Substitutions in a nanobody designed against a lipocalin family protein

The target is a lipocalin family protein from Flavobacteriaceae, with this sequence: MRKTFTYFFALFFLFISCSTDSETPEENPEDTVSLIGTWYFILYLDDEGEEPATECDGKDYLTFKEDGSFDYGYHYIVGQECENTGGNQTGAWSYITDKVIELDYGNNDTYEVPFSIEDNVLTLTLDEGEGEYQEKYEKEE

The starting nanobody binder, numbered sequentially along its chain, is: QVQLQESGGGLVQPGGSLRLSCAASGTHPFLHRMGWYRQAPGKERELVASIRSHSRIKYAESVEGRFTISRDNVKNTLYLQMNSLKPEDTAMYYCRDFVRESWGQGTQVTVSS

The structures and binding effects described here are computed predictions, not measurements.

Relative to the starting design, F30→I + S55→D + V99→S is predicted to bind about the same. Binder I30 gives up packing on target Y74, D55 settles against target Y76, and S99 keeps target Y111 but loses E128. The binder also shifts, losing CDR1 contacts with target Y105 and Y111, while its R33 changes salt-bridge partner from target E130 to E128. Gains and losses may cancel, and the starting design is kept.

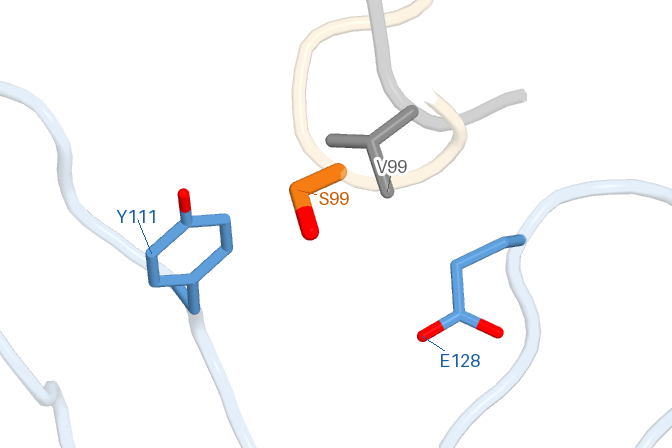
V99→S beside target Y111 and E128, with the old side chain gray, the new one orange and target residues blue. These views use one predicted model apiece and draw its polar contacts as dashes; the text counts only contacts that most of the models share.

For the mutant with F30→I alone, predicted binding is essentially unchanged. The CDR1 phenylalanine rests against target Y74, whereas the smaller isoleucine finds no lasting partner. This aromatic contact therefore seems to contribute little. The substitution is not carried forward.

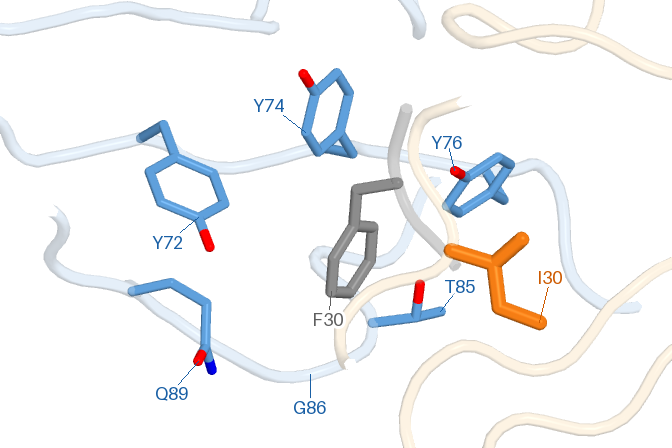
F30→I with target Y72, Y74, Y76 and Q89.

On this prediction, V99→I would make no appreciable difference to binding. Both branched side chains at this CDR3 position lie against target Y111 and E128, so the extra carbon appears to fit without adding anything. The starting design remains the best so far.

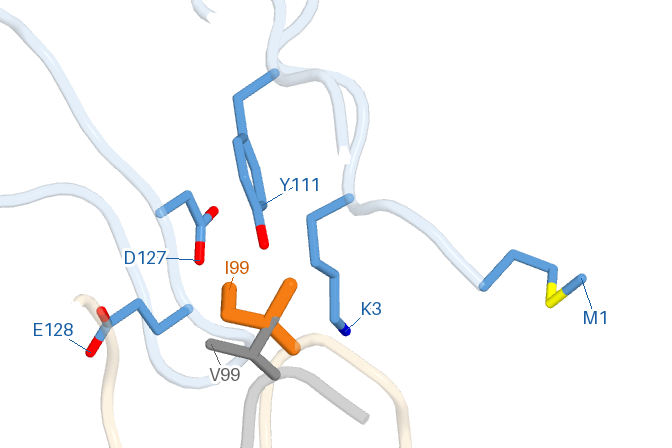
V99→I near target Y111, D127 and E128.

Relative to the best design so far, S53→R + H54→F + R56→F is predicted to bind far worse. The mutant cannot be placed reliably, so only the old CDR2 contacts offer clues. Binder S53 hydrogen-bonds to target E135, H54 does so to target D60, E135 and Y137, and R56 forms salt bridges with target E51 and D57. Phenylalanine can make neither kind of bond, which plausibly matters in so acidic a patch. The set is discarded.

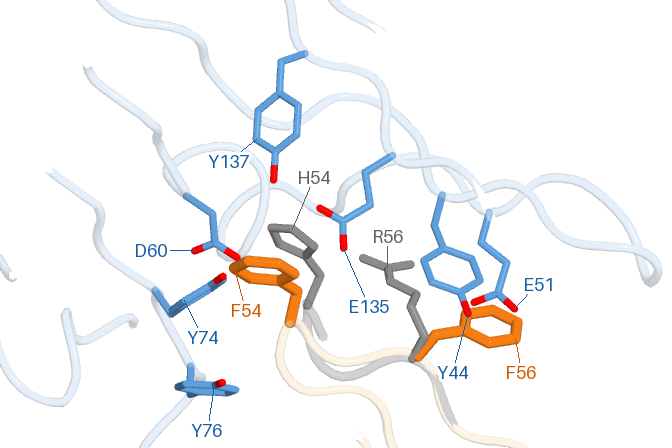
H54→F + R56→F laid onto the earlier pose, with target Y44, E51, D60 and E135.

For the L31→N + H54→Y + R56→H mutant, computed binding deteriorates sharply, and its position on the target is uncertain. A polar amide replaces the leucine that lay against target Y105. Tyrosine may be too large to reproduce the hydrogen bonds of binder H54, and a short, mostly neutral histidine is unlikely to replace the salt bridges of binder R56. The three effects cannot be separated, and none of the substitutions is kept.

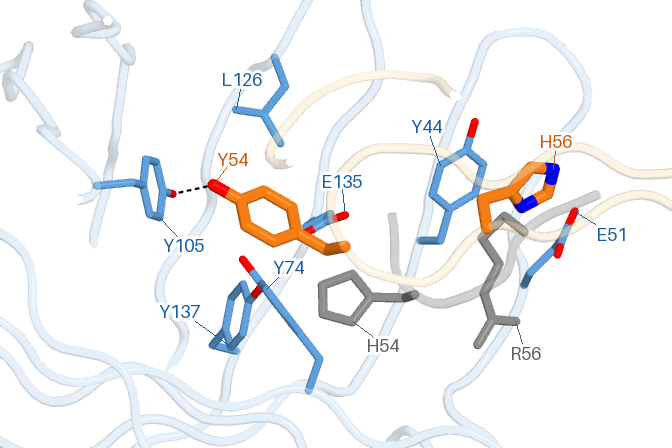
H54→Y + R56→H with target Y44, E51, Y74 and E135.

As modelled, F30→I + R33→T + S55→D would make binding stronger. In CDR1, R33 had a salt bridge to target E130, whereas T33 hydrogen-bonds to target E128 through both hydroxyl and backbone. Binder I30 and D55 both lean on target Y76. Elsewhere, binder R52 loses its packing on target Y44 but bonds to the E130 backbone, and binder K58 gains a salt bridge to target D47. The short threonine may let the loop sit closer, although no mutant isolates it. This becomes the best design so far.

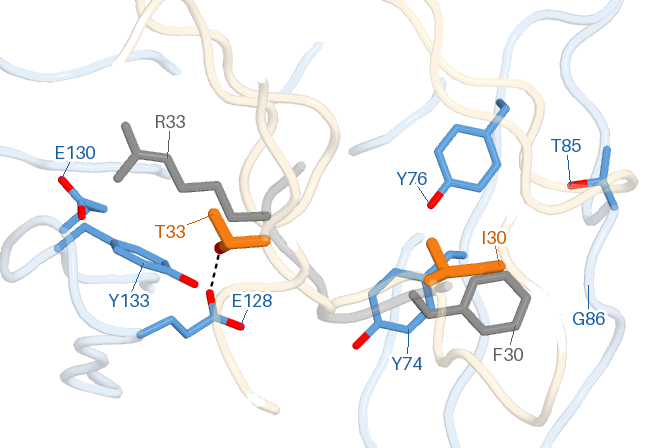
F30→I + R33→T with target Y74, Y76, E128 and E130.

Against that new design, H32→N + R52→Y + R100→H is predicted to bind far worse. Binder R52 had a salt bridge to target D46, hydrogen bonds to target Y44 and the E130 backbone, and contact with target Y133. The tyrosine only grazes Y44 and E130. Target D109 loses its hydrogen bond from binder H32, its salt bridge with R100 becomes a hydrogen bond with H100, and the binder shifts. Removing two positive charges from an acidic surface is a likely cause, and the mutant is dropped.

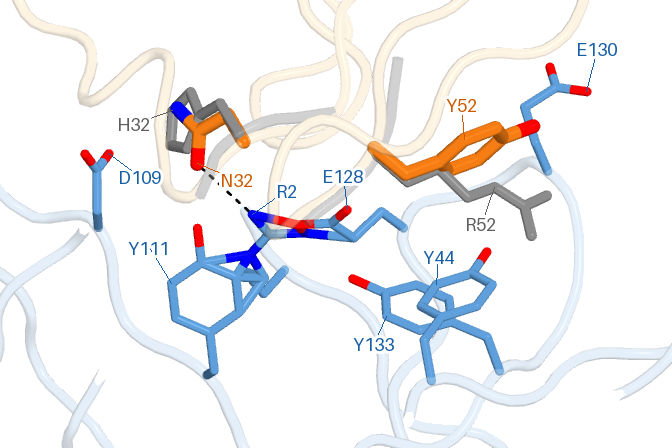
R52→Y + H32→N with target Y44, D109, E130 and Y133.

For T27→S + R52→P + R56→S, predicted binding falls steeply, and no dependable complex emerges. Serine could in principle keep the hydrogen bond from binder T27 to target N107. Neither proline nor serine, however, can replace the CDR2 arginines' salt bridges to target D46, E51 and D57, and proline may also distort the backbone. These substitutions are set aside.

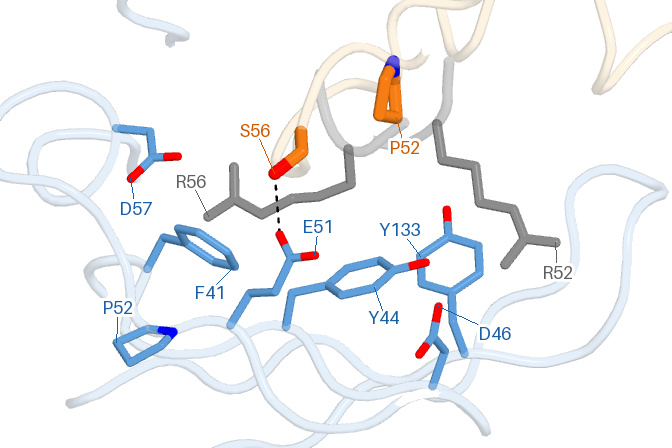
R56→S + R52→P with target Y44, D46, E51 and D57.

According to the prediction, H54→E alone would make binding much weaker. The histidine sits against target F41 and Y74 and hydrogen-bonds to target D60 and E135. The mutant has no trustworthy pose, but glutamate would presumably be repelled by those two carboxylates, and it lacks the ring. This single substitution marks binder H54 as important, and the histidine stays.

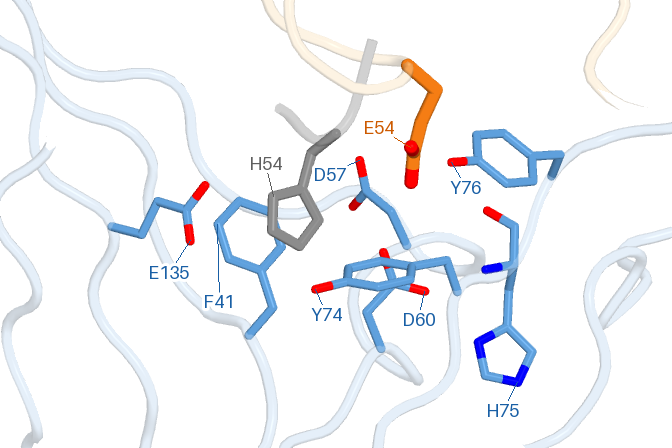
H54→E laid onto the earlier pose, among target F41, D60, Y74 and E135.

Relative to the best design so far, P29→I + S53→P + R100→H is expected to bind better. The substituted residues' own contacts do not explain this. Position 29 has no stable partner before or after, P53 loses the serine's hydrogen bond to target E135, and H100 loses the arginine's bonds to target N107 and D109. Moving prolines may instead reshape the loops, since binder T27 and L31 now reach target D109 and binder R52 again lies against target Y44. All three substitutions are carried forward.

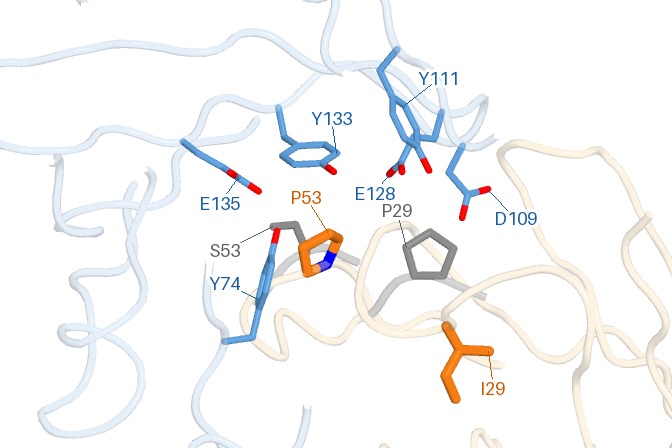
S53→P + P29→I with target Y74, D109, Y133 and E135.

For the L31→V mutant, predicted binding improves. Leucine touches target Y105 and D109, while valine fits against the target tyrosines Y72 and Y105. Binder H28 also gains packing on Y105 and a hydrogen bond to its backbone. The shorter hydrophobic side chain seems to let CDR1 settle more snugly on this aromatic patch, and V31 is adopted.

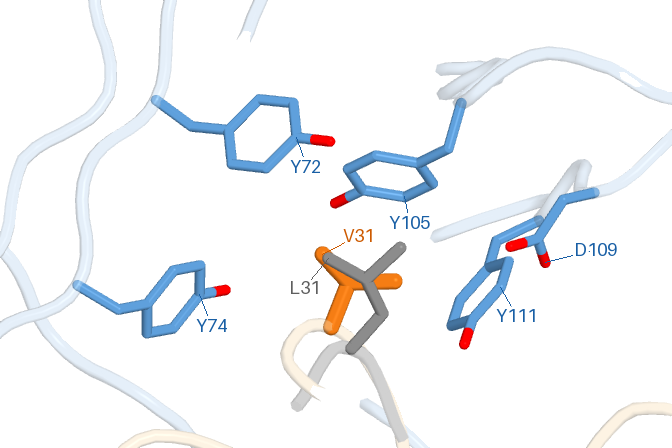
L31→V among target Y72, Y105 and D109.

On this prediction, H28→K would leave binding about the same. Lysine keeps the hydrogen bonds to the target Y105 backbone and, through its own backbone, to target D109. It trades the histidine's packing on Y105 for a hydrogen bond to target Q89, apparently an even exchange. The best design so far retains H28.

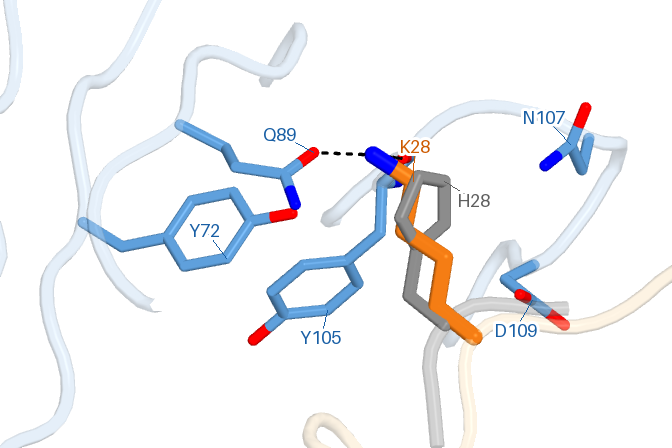
H28→K with target Q89, Y105 and D109.

Compared with the best design so far, G26→Q + V31→I + H54→M is predicted to bind far worse. Methionine still touches target F41, Y74 and E135, but loses the histidine's hydrogen bonds to target D60, E135 and Y137. Binder Q26, like the glycine, only brushes target N107, and I31 exchanges target Y72 for contacts with Y74, D109 and Y111. The lost hydrogen bonds are the likeliest cause, in line with the other H54 replacements, though this mutant does not isolate them. It is not kept.

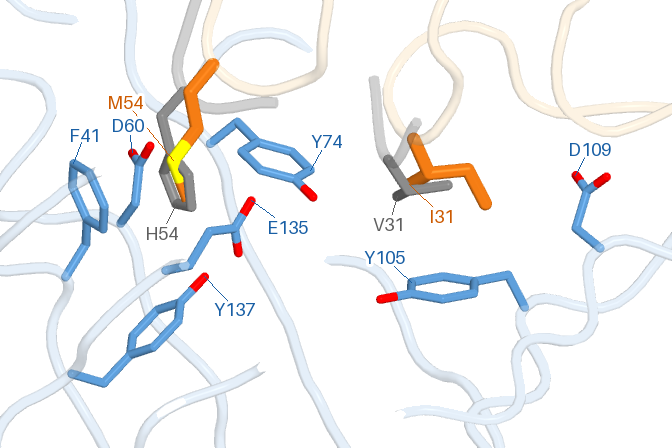
H54→M + V31→I with target F41, D60, Y105 and E135.

For H28→K + V99→S + E101→D, modelled binding improves. Binder K28 now hydrogen-bonds to target Y72 as well as Q89 and keeps the backbone-mediated bonds. Binder S99 stays against target Y111 and replaces nonpolar contact with target E128 by a hydrogen bond, which suits a carboxylate. Position 101 has no steady partner either way. H28→K was neutral alone and V99→S was part of a neutral mutant, so the gain may depend on the combination. This becomes the best design so far.

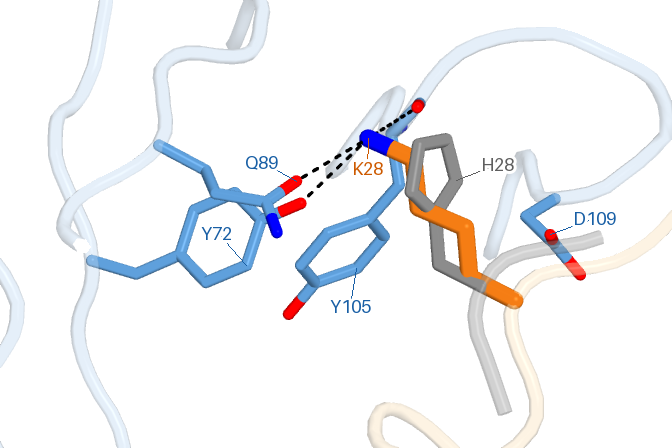
H28→K with target Y72, Q89, Y105 and D109.

As computed, G26→Y + P53→Y + S99→I would make binding weaker. Binder Y26 preserves the backbone hydrogen bond to target N108, and Y53 gains packing on target Y74 and a hydrogen bond to target E135. However, I99 cannot make the serine's bond to target E128, and binder R52 loses its salt bridge to target D46, perhaps disturbed by its bulky new neighbour. Those losses may outweigh the added contacts, and the set is rejected.

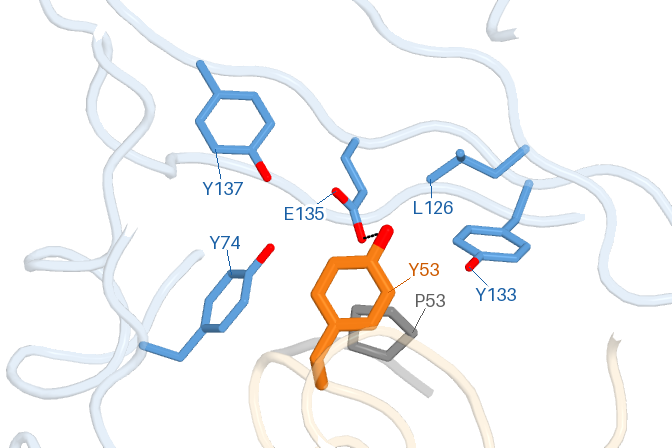
P53→Y with target Y74, Y133 and E135.

Relative to the best design so far, T33→G + R52→D + S99→G is predicted to bind worse. The glycines remove two hydroxyls that bonded to target E128, although the backbone bond from position 33 survives. Binder D52 loses the arginine's contacts with target Y44, D46 and Y133 and brings a negative charge close to target E135. New contacts from binder Y37 and P53 appear not to compensate, and the design stays as it was.

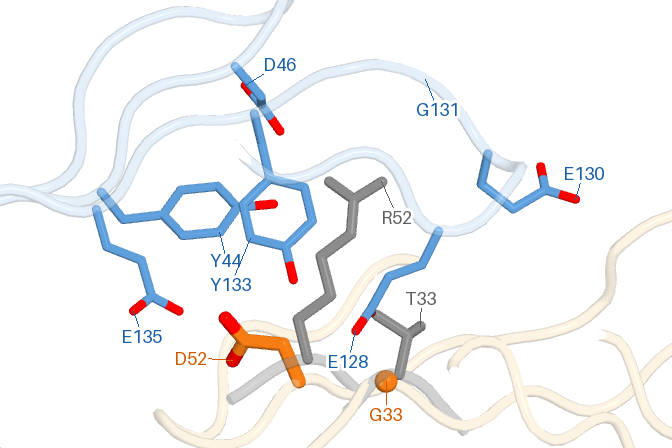
R52→D + T33→G with target Y44, D46, E128 and E135.

For the K28→R + F98→L + H100→D mutant, predicted binding deteriorates. Arginine keeps the charge at position 28 but merely rests on target Q89, without the lysine's hydrogen bonds. Binder L98 still touches target E130, while D100 loses contact with target N108, possibly repelled by neighbouring D109. Binder T33 and S99 each also lose a hydrogen bond to target E128. The cost may be spread over both loops, and these substitutions are not kept.

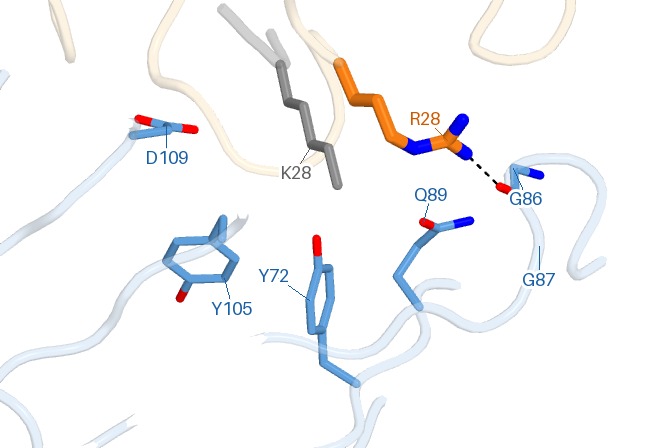
K28→R with target Y72, Q89, Y105 and D109.

The best design overall carries H28→K + P29→I + F30→I + L31→V + R33→T + S53→P + S55→D + V99→S + R100→H + E101→D and is predicted to bind far better than the starting design, with a confidently modelled interface. Its sequence is: QVQLQESGGGLVQPGGSLRLSCAASGTKIIVHTMGWYRQAPGKERELVASIRPHDRIKYAESVEGRFTISRDNVKNTLYLQMNSLKPEDTAMYYCRDFSHDSWGQGTQVTVSS

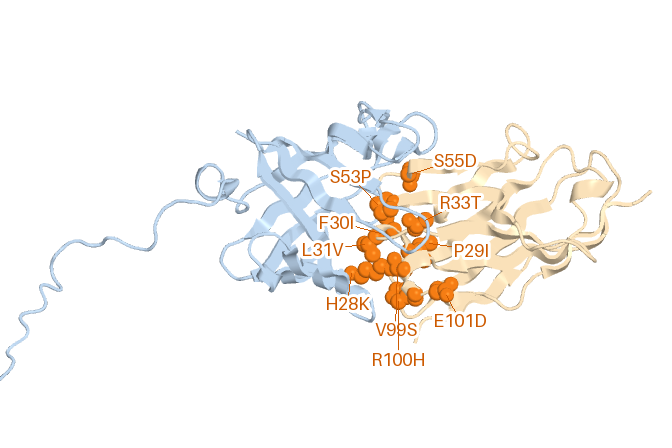
The whole final complex, with the target pale blue, the binder pale orange and side chains that differ from the start as orange spheres.

The predictions favor a binder that meets this acidic, tyrosine-rich surface with positive charges and hydrogen-bond donors, above all in CDR2. Histidine at binder position 54 combines ring packing with hydrogen bonds to target D60, E135 and Y137. Arginine at 52 pairs with target D46, and arginine at 56 with target E51 and D57. Every mutant replacing one of these three is predicted to bind worse, although only H54 was changed alone. Binder K58 and R96 supply further salt bridges but were never varied.

In CDR1 and CDR3, the predictions favor a compact valine at 31 against target Y72 and Y105. With support only from combined substitutions, they also favor small hydroxyl side chains at 33 and 99 facing target E128, and lysine at 28 reaching target Y72 and Q89. Positive charge is not needed everywhere, since binder R33 and R100 are both replaced along the way, and position 30 needs no aromatic ring. The predictions argue against acidic residues at 52 or 54, and against giving up the CDR2 salt bridges and hydrogen bonds for hydrophobic bulk.